Q: How can a small protein cover a patch of mostly greasy beta strands while also satisfying the backbone groups and charges around it? That is the problem posed by this site on a cupin domain-containing protein from Actinomycetota.

The target sequence is: MTQLFVLGDEAEASDAPAVVLLDMPPGYVLFRHAHICHRFEVVVKGSMRAGDRTLGPGDVMEAKPGEWYGPHVAGPEGCTTAEVFGTLDGVFRVLAESDDGPREYDFRRGEVPPDYEPLL

The starting 70-residue minibinder is: MEVKIERNDDGTYDVDIDADEEDQVILVIAVAMLLLAYRTGSETLRREAKRFLEANGFDAFEELEREVER

Modelled complex:
């Protein structure tokens, strides 16, 4: 349900752009977090609620480095997004709330934010 | 084919492309890639991304530049 596309050699590509296809089941809650890079999120199928807005196919959301967003809630038919990240490291390194306040988590090191619900 | 790209105050973009749904989705992803190239690319890449975005109806570059100063 998650696909990652990377430009260049993975060992040398930590600062290269990456694209993630994310397929969220109906009602899935994507927790509030921030990435360390620029990110654009395109809804390609279904819908999701982002604050007061519902985003549908063709809608784009931008997040600057360190800019928190979420939670996003997938609509009744789920939501498929294409996320365009400025760097590969930015896909895996996120800021998320913890018991001790905001912390950085790195998914490649096996660090998982408390509110993260894994997708297959 | 007509393309209209508008940036909202909340950091979302309304992309309106006169194409069927499947083609529209592909083209919106292309717009997102061009925006990323403009935000993060080298001078040459930024210039080419700007050129393509302008040719396809985007003209809010002054707003993007002001955000960098914040």
């Amino acid at each position: 349900m998650t696909q990652l596309f990377v430009l260049g050699d993975e060992a040398e590509a930590s600062d290269a752009p990456a694209v993630v296809l994310l397929d969220m089941p109906p009602g899935y809650v994507l927790f509030r977090h921030a990435h360390i890079c620029h990110r654009f999120e395109v809804v390609v199928k279904g819908s999701m609620r982002a604050g007061d807005r519902t985003l549908g196919p063709g809608d784009v959301m931008e997040a600057k480095p360190g800019e928190w967003y979420g939670p996003h809630v997938a609509g009744p038919e789920g939501c498929t997004t294409a996320e365009v990240f400025g760097t590969l490291d930015g896909v895996f390194r996120v800021l998320a709330e913890s018991d001790d306040g905001p912390r950085e988590y790195d998914f490649r090191r096996g660090e998982v934010p408390p509110d993260y619900e894994p997708l297959l | 084919m007509e393309v209209k790209i508008e940036r909202n105050d909340d950091g979302t973009y309304d992309v309106d492309i006169d194409a069927d749904e499947e083609d529209q989705v592909i083209l919106v992803i292309a717009v997102a890639m061009l925006l990323l190239a403009y935000r993060t690319g080298s001078e040459t890449l930024r210039r080419e991304a700007k050129r393509f975005l302008e040719a396809n109806g985007f003209d809010a570059f002054e707003e993007l530049e002001r955000e960098v100063e914040r």

A: Burying nonpolar surface generally pays when shapes fit and polar groups still find partners. All structures and binding effects here are predictions, so experiments might show something different.

Q: The first trial is V25A, in the binder's first helix. What happens?

A: The modelled interface improves, making this the current lead. The starting design cannot be placed reliably on the target, whereas this one settles with A25 grazing target V44. Possibly the smaller side chain, which also suits a helix better, lets the binder seat itself.

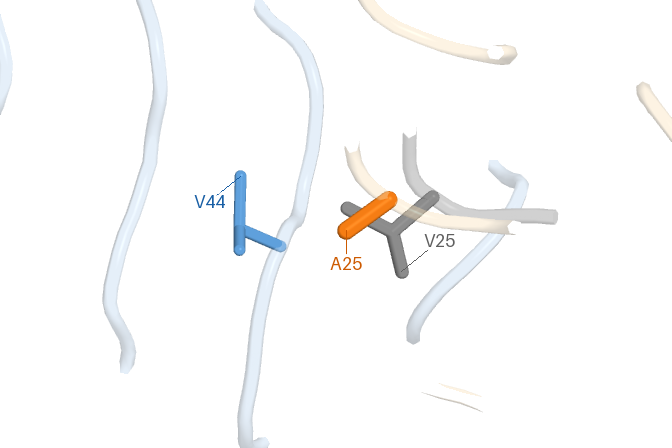
V25A is shown by target V44, with the old side chain gray, the new one orange and target residues blue. Each close-up shows one of several predicted models, with close polar atoms joined by dashes; the text goes by what most predictions agree on, which may be fewer bonds.

Q: What about Y13K/V28L/A32Y?

A: The modelled interface deteriorates sharply. In the current lead, Y13 on the binder's second strand rests against target F40, V60 and E62, hydrogen bonding to E62 and, backbone to backbone, to V60. In the first helix, V28 meets target V42 and G58, while A32 skims target F40, V42 and V84. The variant has no dependable placement, and no single mutation can be blamed.

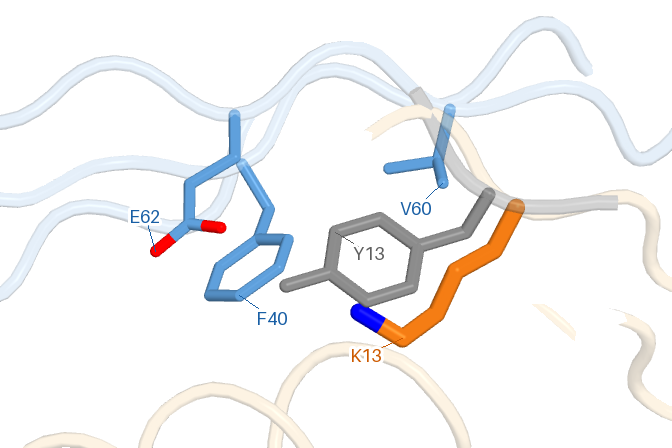
Y13K is shown with target F40, V60 and E62.

Q: And D10I/Y13G/L36F?

A: Again the modelled interface deteriorates greatly, leaving the binding position uncertain. Isoleucine cannot keep the salt bridge from loop residue D10 to target R53, and glycine discards the ring of Y13. Phenylalanine may also crowd the spot where L36, in the first helix, lies against target H38, F40, V84, F85 and G86.

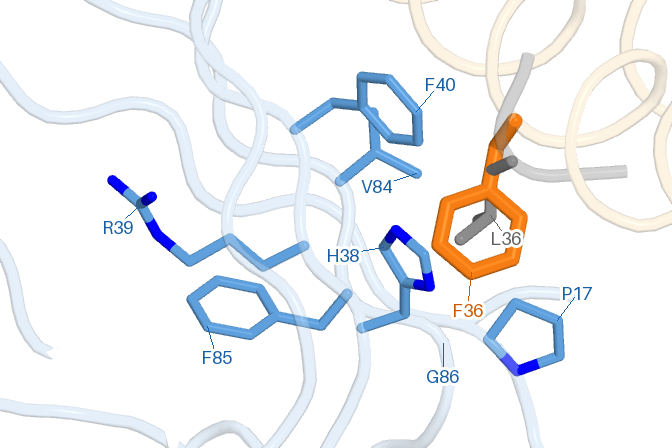
L36F appears among target residues including H38, F40 and V84.

Q: How does V28A/I29V/L36A fare?

A: The modelled interface deteriorates, and no clear pose emerges. Three nonpolar side chains of the first helix shrink together, including I29, which contacts target V42 and A82. Their combined loss of bulk may leave the patch poorly covered.

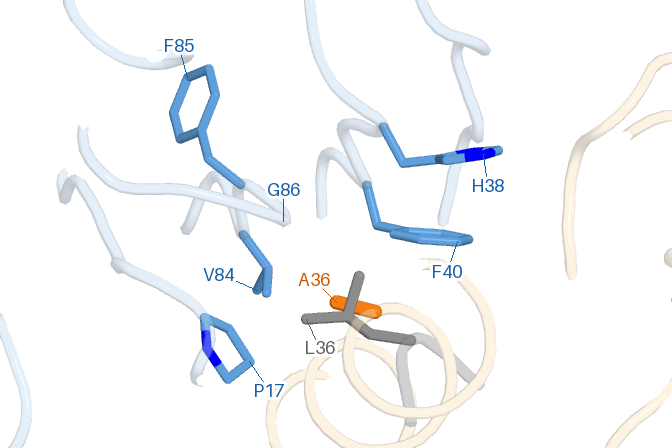
L36A is drawn near target H38, F40 and V84.

Q: What comes of Y13K/L36H/T40S?

A: This trial also makes the modelled interface deteriorate. Binder Y13 and L36 both cover target F40, and binder T40 leans on target H38. More polar replacements plausibly suit that surface less, though the variant's own contacts are too uncertain to read.

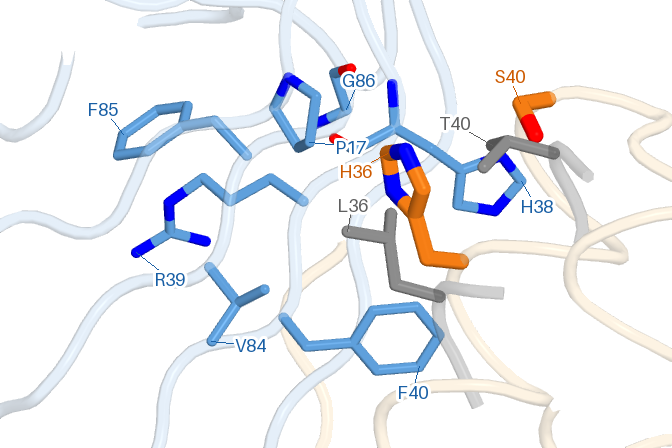
L36H/T40S is overlaid on the earlier design's pose, by target H38, F40 and V84.

Q: What does Q24K do?

A: The modelled interface is essentially unchanged, so the current lead stays. In the first helix, Q24 brushes target G58, and lysine makes similarly faint contact with target P57 and G58.

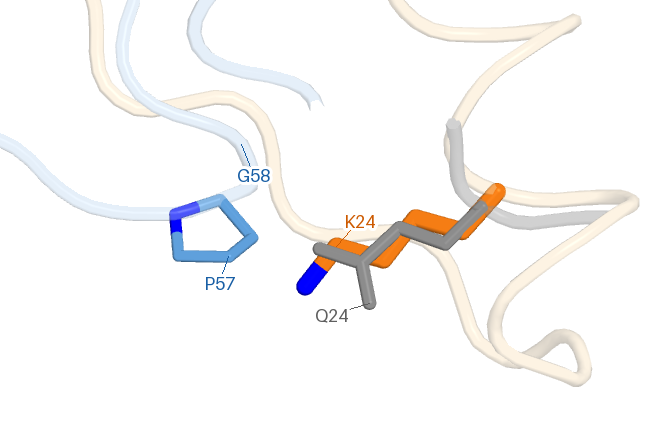
Q24K is shown beside target P57 and G58.

Q: And D10Q/V28Q/V68H?

A: The modelled interface deteriorates, with no trustworthy pose. D10Q removes the charge paired with target R53, and V28Q brings a polar amide to where valine meets target V42. Either could hurt. V68, in the third helix, has no consistent target contact to lose.

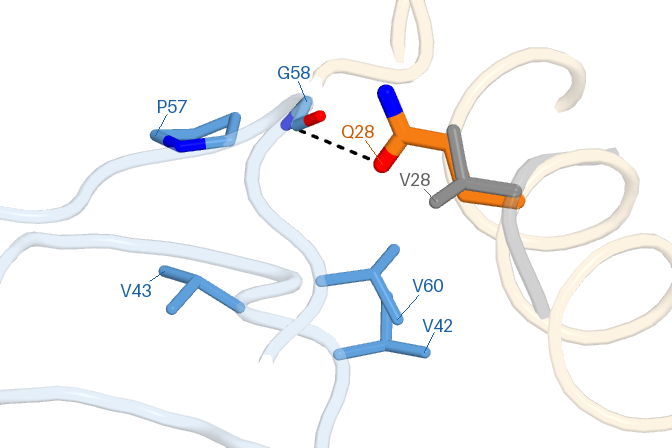
V28Q appears with target V42, G58 and their neighbors.

Q: What follows from N8E/Q24M/A32Y?

A: The modelled interface deteriorates badly, and the binder has no settled position. All three original contacts are light, including that of first-strand N8 with target R53. Tyrosine may be too large for binder position 32, but neither trial containing A32Y isolates it.

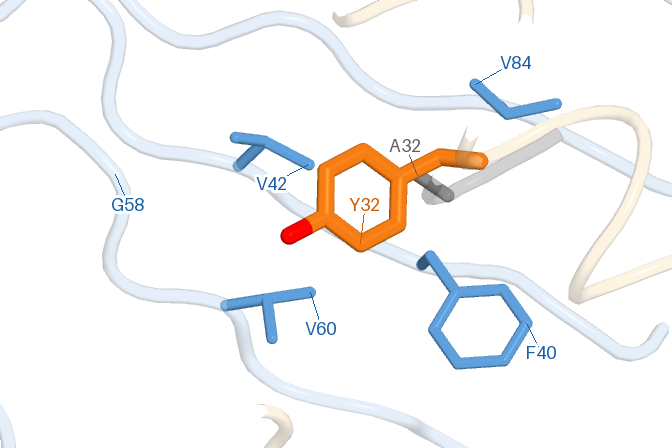
A32Y is drawn near target F40, V42 and V84.

Q: How about D9P/L36A/T40L?

A: The modelled interface improves greatly, and all three mutations enter the current lead. A36 keeps just target F40 and V84 from leucine's wider contacts, L40 takes over against target H38, and loop position 9 still makes no lasting contact. Binder D14 gains a salt bridge to target R53, while V15 and A32 gain packing against target G58 and V42, respectively. Target E62 loses its salt bridge with binder R7 and its packing with Y13, and binder I29 leaves target V42.

Perhaps proline stiffens the loop while redistributed bulk reseats the helix. The credit cannot be divided, but L36A also belongs to an earlier losing combination, so its company seems to matter.

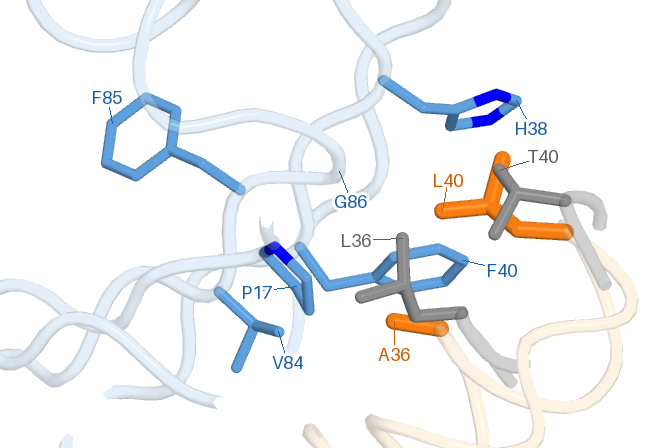
L36A/T40L is shown with target H38, F40 and V84.

Q: What happens with Y13L?

A: The modelled interface deteriorates severely. Leucine still touches target V60, but loses target F40 and both hydrogen bonds. Binder G11, T12 and D14 also lose interactions with target E62, M61 and R53, respectively, although binder M33 gains target L7. Tyrosine appears to hold the whole strand in place.

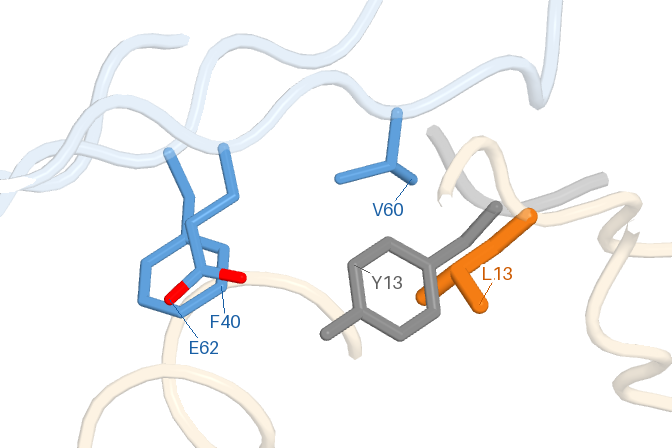
Y13L appears beside target F40, V60 and E62.

Q: And E6T/Q24K/Y38G?

A: Here the modelled interface improves, and this becomes the current lead. Whereas Q24 has no stable contact in the preceding lead, K24 lies against target P57 and hydrogen bonds to its backbone. Binder V28 gains target V44, and binder T44 gains target L7. Positions 6 and 38, in the binder's first strand and first helix, make no steady contact before or after. Since Q24K alone is neutral in an earlier lead, any benefit from it may depend on the other mutations.

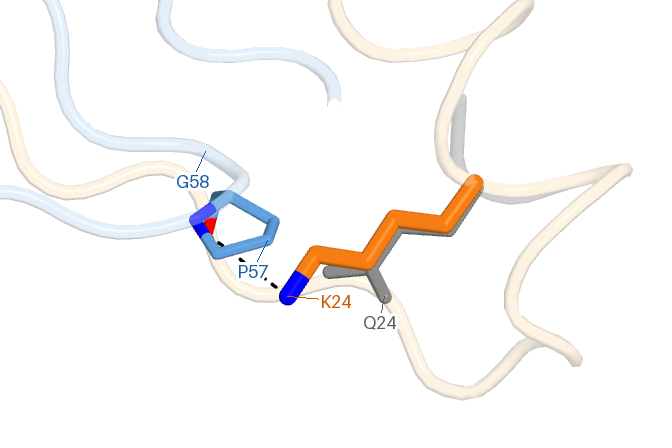
Q24K is drawn with target P57 and G58.

Q: What does Y13V give?

A: It makes the modelled interface deteriorate steeply. Valine keeps the backbone hydrogen bond to target V60, but loses the ring's packing and the bond to target E62. Neighboring G11 and T12 again lose contacts, suggesting that a strand-friendly residue is not enough here.

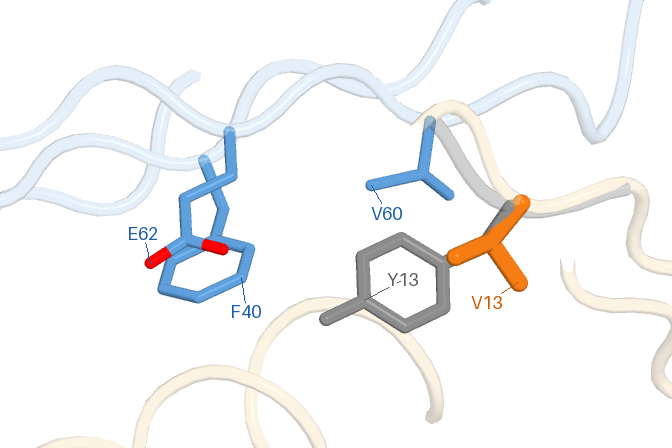
Y13V is shown near target F40, V60 and E62.

Q: How does D10A/Y13F/E48V turn out?

A: The modelled interface deteriorates heavily, with no reliable placement. Phenylalanine retains the ring but lacks the hydroxyl that can bond to target E62. However, the salt bridge to target R53 goes too, and second-helix E48, which touches target L7, is replaced, so the hydroxyl's own worth remains unclear.

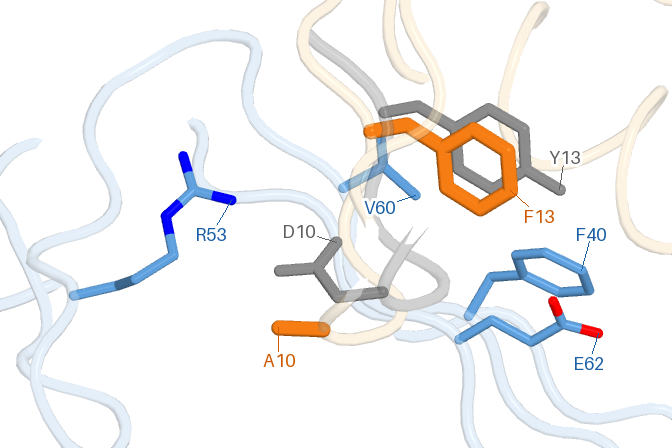
D10A/Y13F appears with target F40, R53, V60 and E62.

Q: What about A32T/L35F/T44S?

A: The modelled interface deteriorates by a wide margin. T32 adds target F40 and V84 to alanine's contact with V42, but nearby F35 keeps only target F40, losing V60. In the second helix, T44 rests on target L7 and P17, whereas serine merely grazes P17. Binder G11, T12 and Y13 also lose contacts, so a bulkier helix face may disturb the strand.

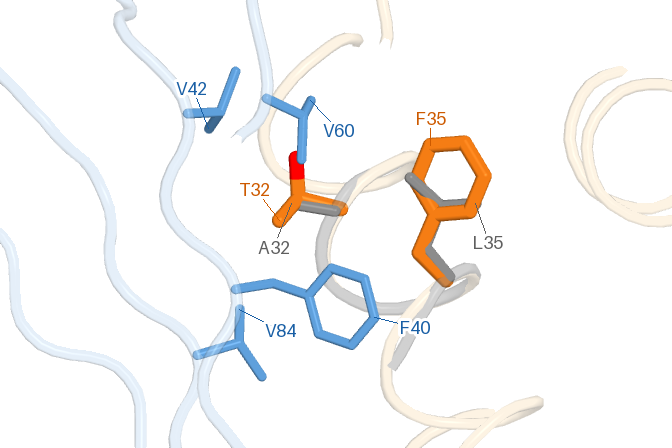
A32T/L35F is drawn against target F40, V42, V60 and V84.

Q: And V15F/A32P/R47M?

A: The modelled interface deteriorates drastically, and no credible pose remains. In the current lead, V15 pairs its backbone with target G58, A32 sits on target V42, and R47 brushes target G8. Proline could disrupt the first helix and phenylalanine could crowd the strand pairing, but their effects are not separated.

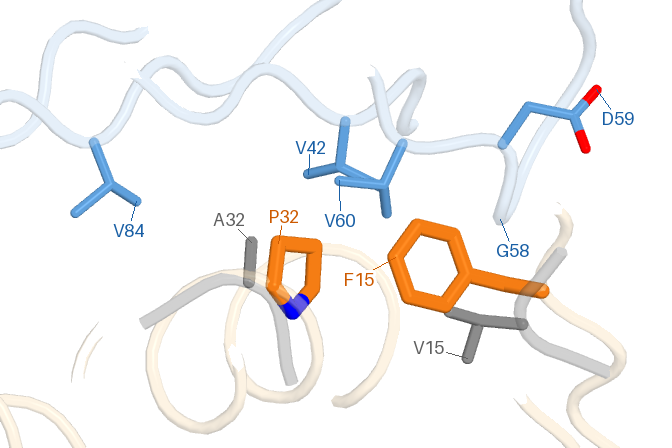
V15F/A32P is overlaid on the earlier design's pose, near target V42, G58 and V60.

Q: What is the effect of E21R?

A: The modelled interface holds about level, and the mutation is not kept. Neither charge at this first-helix position engages the target consistently. Binder V28 loses its contact with target V44, at little apparent cost.

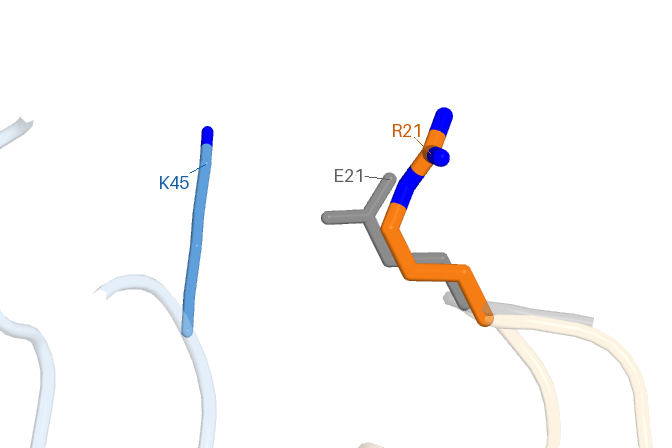
E21R is shown with target K45.

Q: How does T44Q fare?

A: The modelled interface deteriorates sharply. Glutamine stays on target P17 but trades packing against target L7 for a hydrogen bond to its backbone. Compact, branched threonine may fit better, though these contacts hardly explain so large a decline.

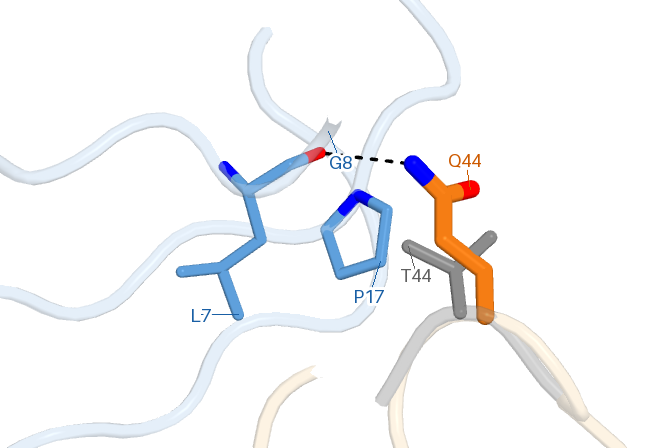
T44Q appears beside target L7, G8 and P17.

Q: Which design comes out best overall?

A: The one combining V25A, D9P/L36A/T40L and E6T/Q24K/Y38G. Its modelled interface improves greatly over the start and is predicted with confidence.

Its sequence is: MEVKITRNPDGTYDVDIDADEEDKAILVIAVAMLLAAGRLGSETLRREAKRFLEANGFDAFEELEREVER

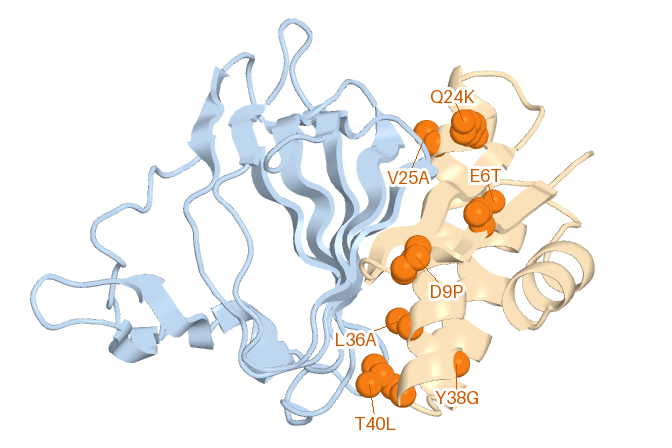
The final complex shows the target in pale blue and the binder in pale orange, with side chains that differ from the start as orange spheres.

Q: So what does this target want from a binder?

A: The predictions favor a strand whose G11, Y13 and V15 pair with the backbone of target E62, V60 and G58. Tyrosine at binder position 13 has the clearest support, covering target F40 and V60 while bonding to E62. At the edges, binder D10 and R39 form salt bridges with target R53 and E62, and K24 reaches the backbone of target P57.

They also favor a nonpolar helix face over target F40, V42, V44 and V84, mixing aliphatic V28, I29 and L35 with small alanines at 25, 32 and 36. Binder L40 covers target H38, and compact T44 fits against target L7 and P17.

Single mutations argue against leucine or valine at binder position 13, valine at 25 and glutamine at 44. Less certainly, combined mutations argue against tyrosine or proline at 32, a polar residue at 28 and removing the negative charge at 10.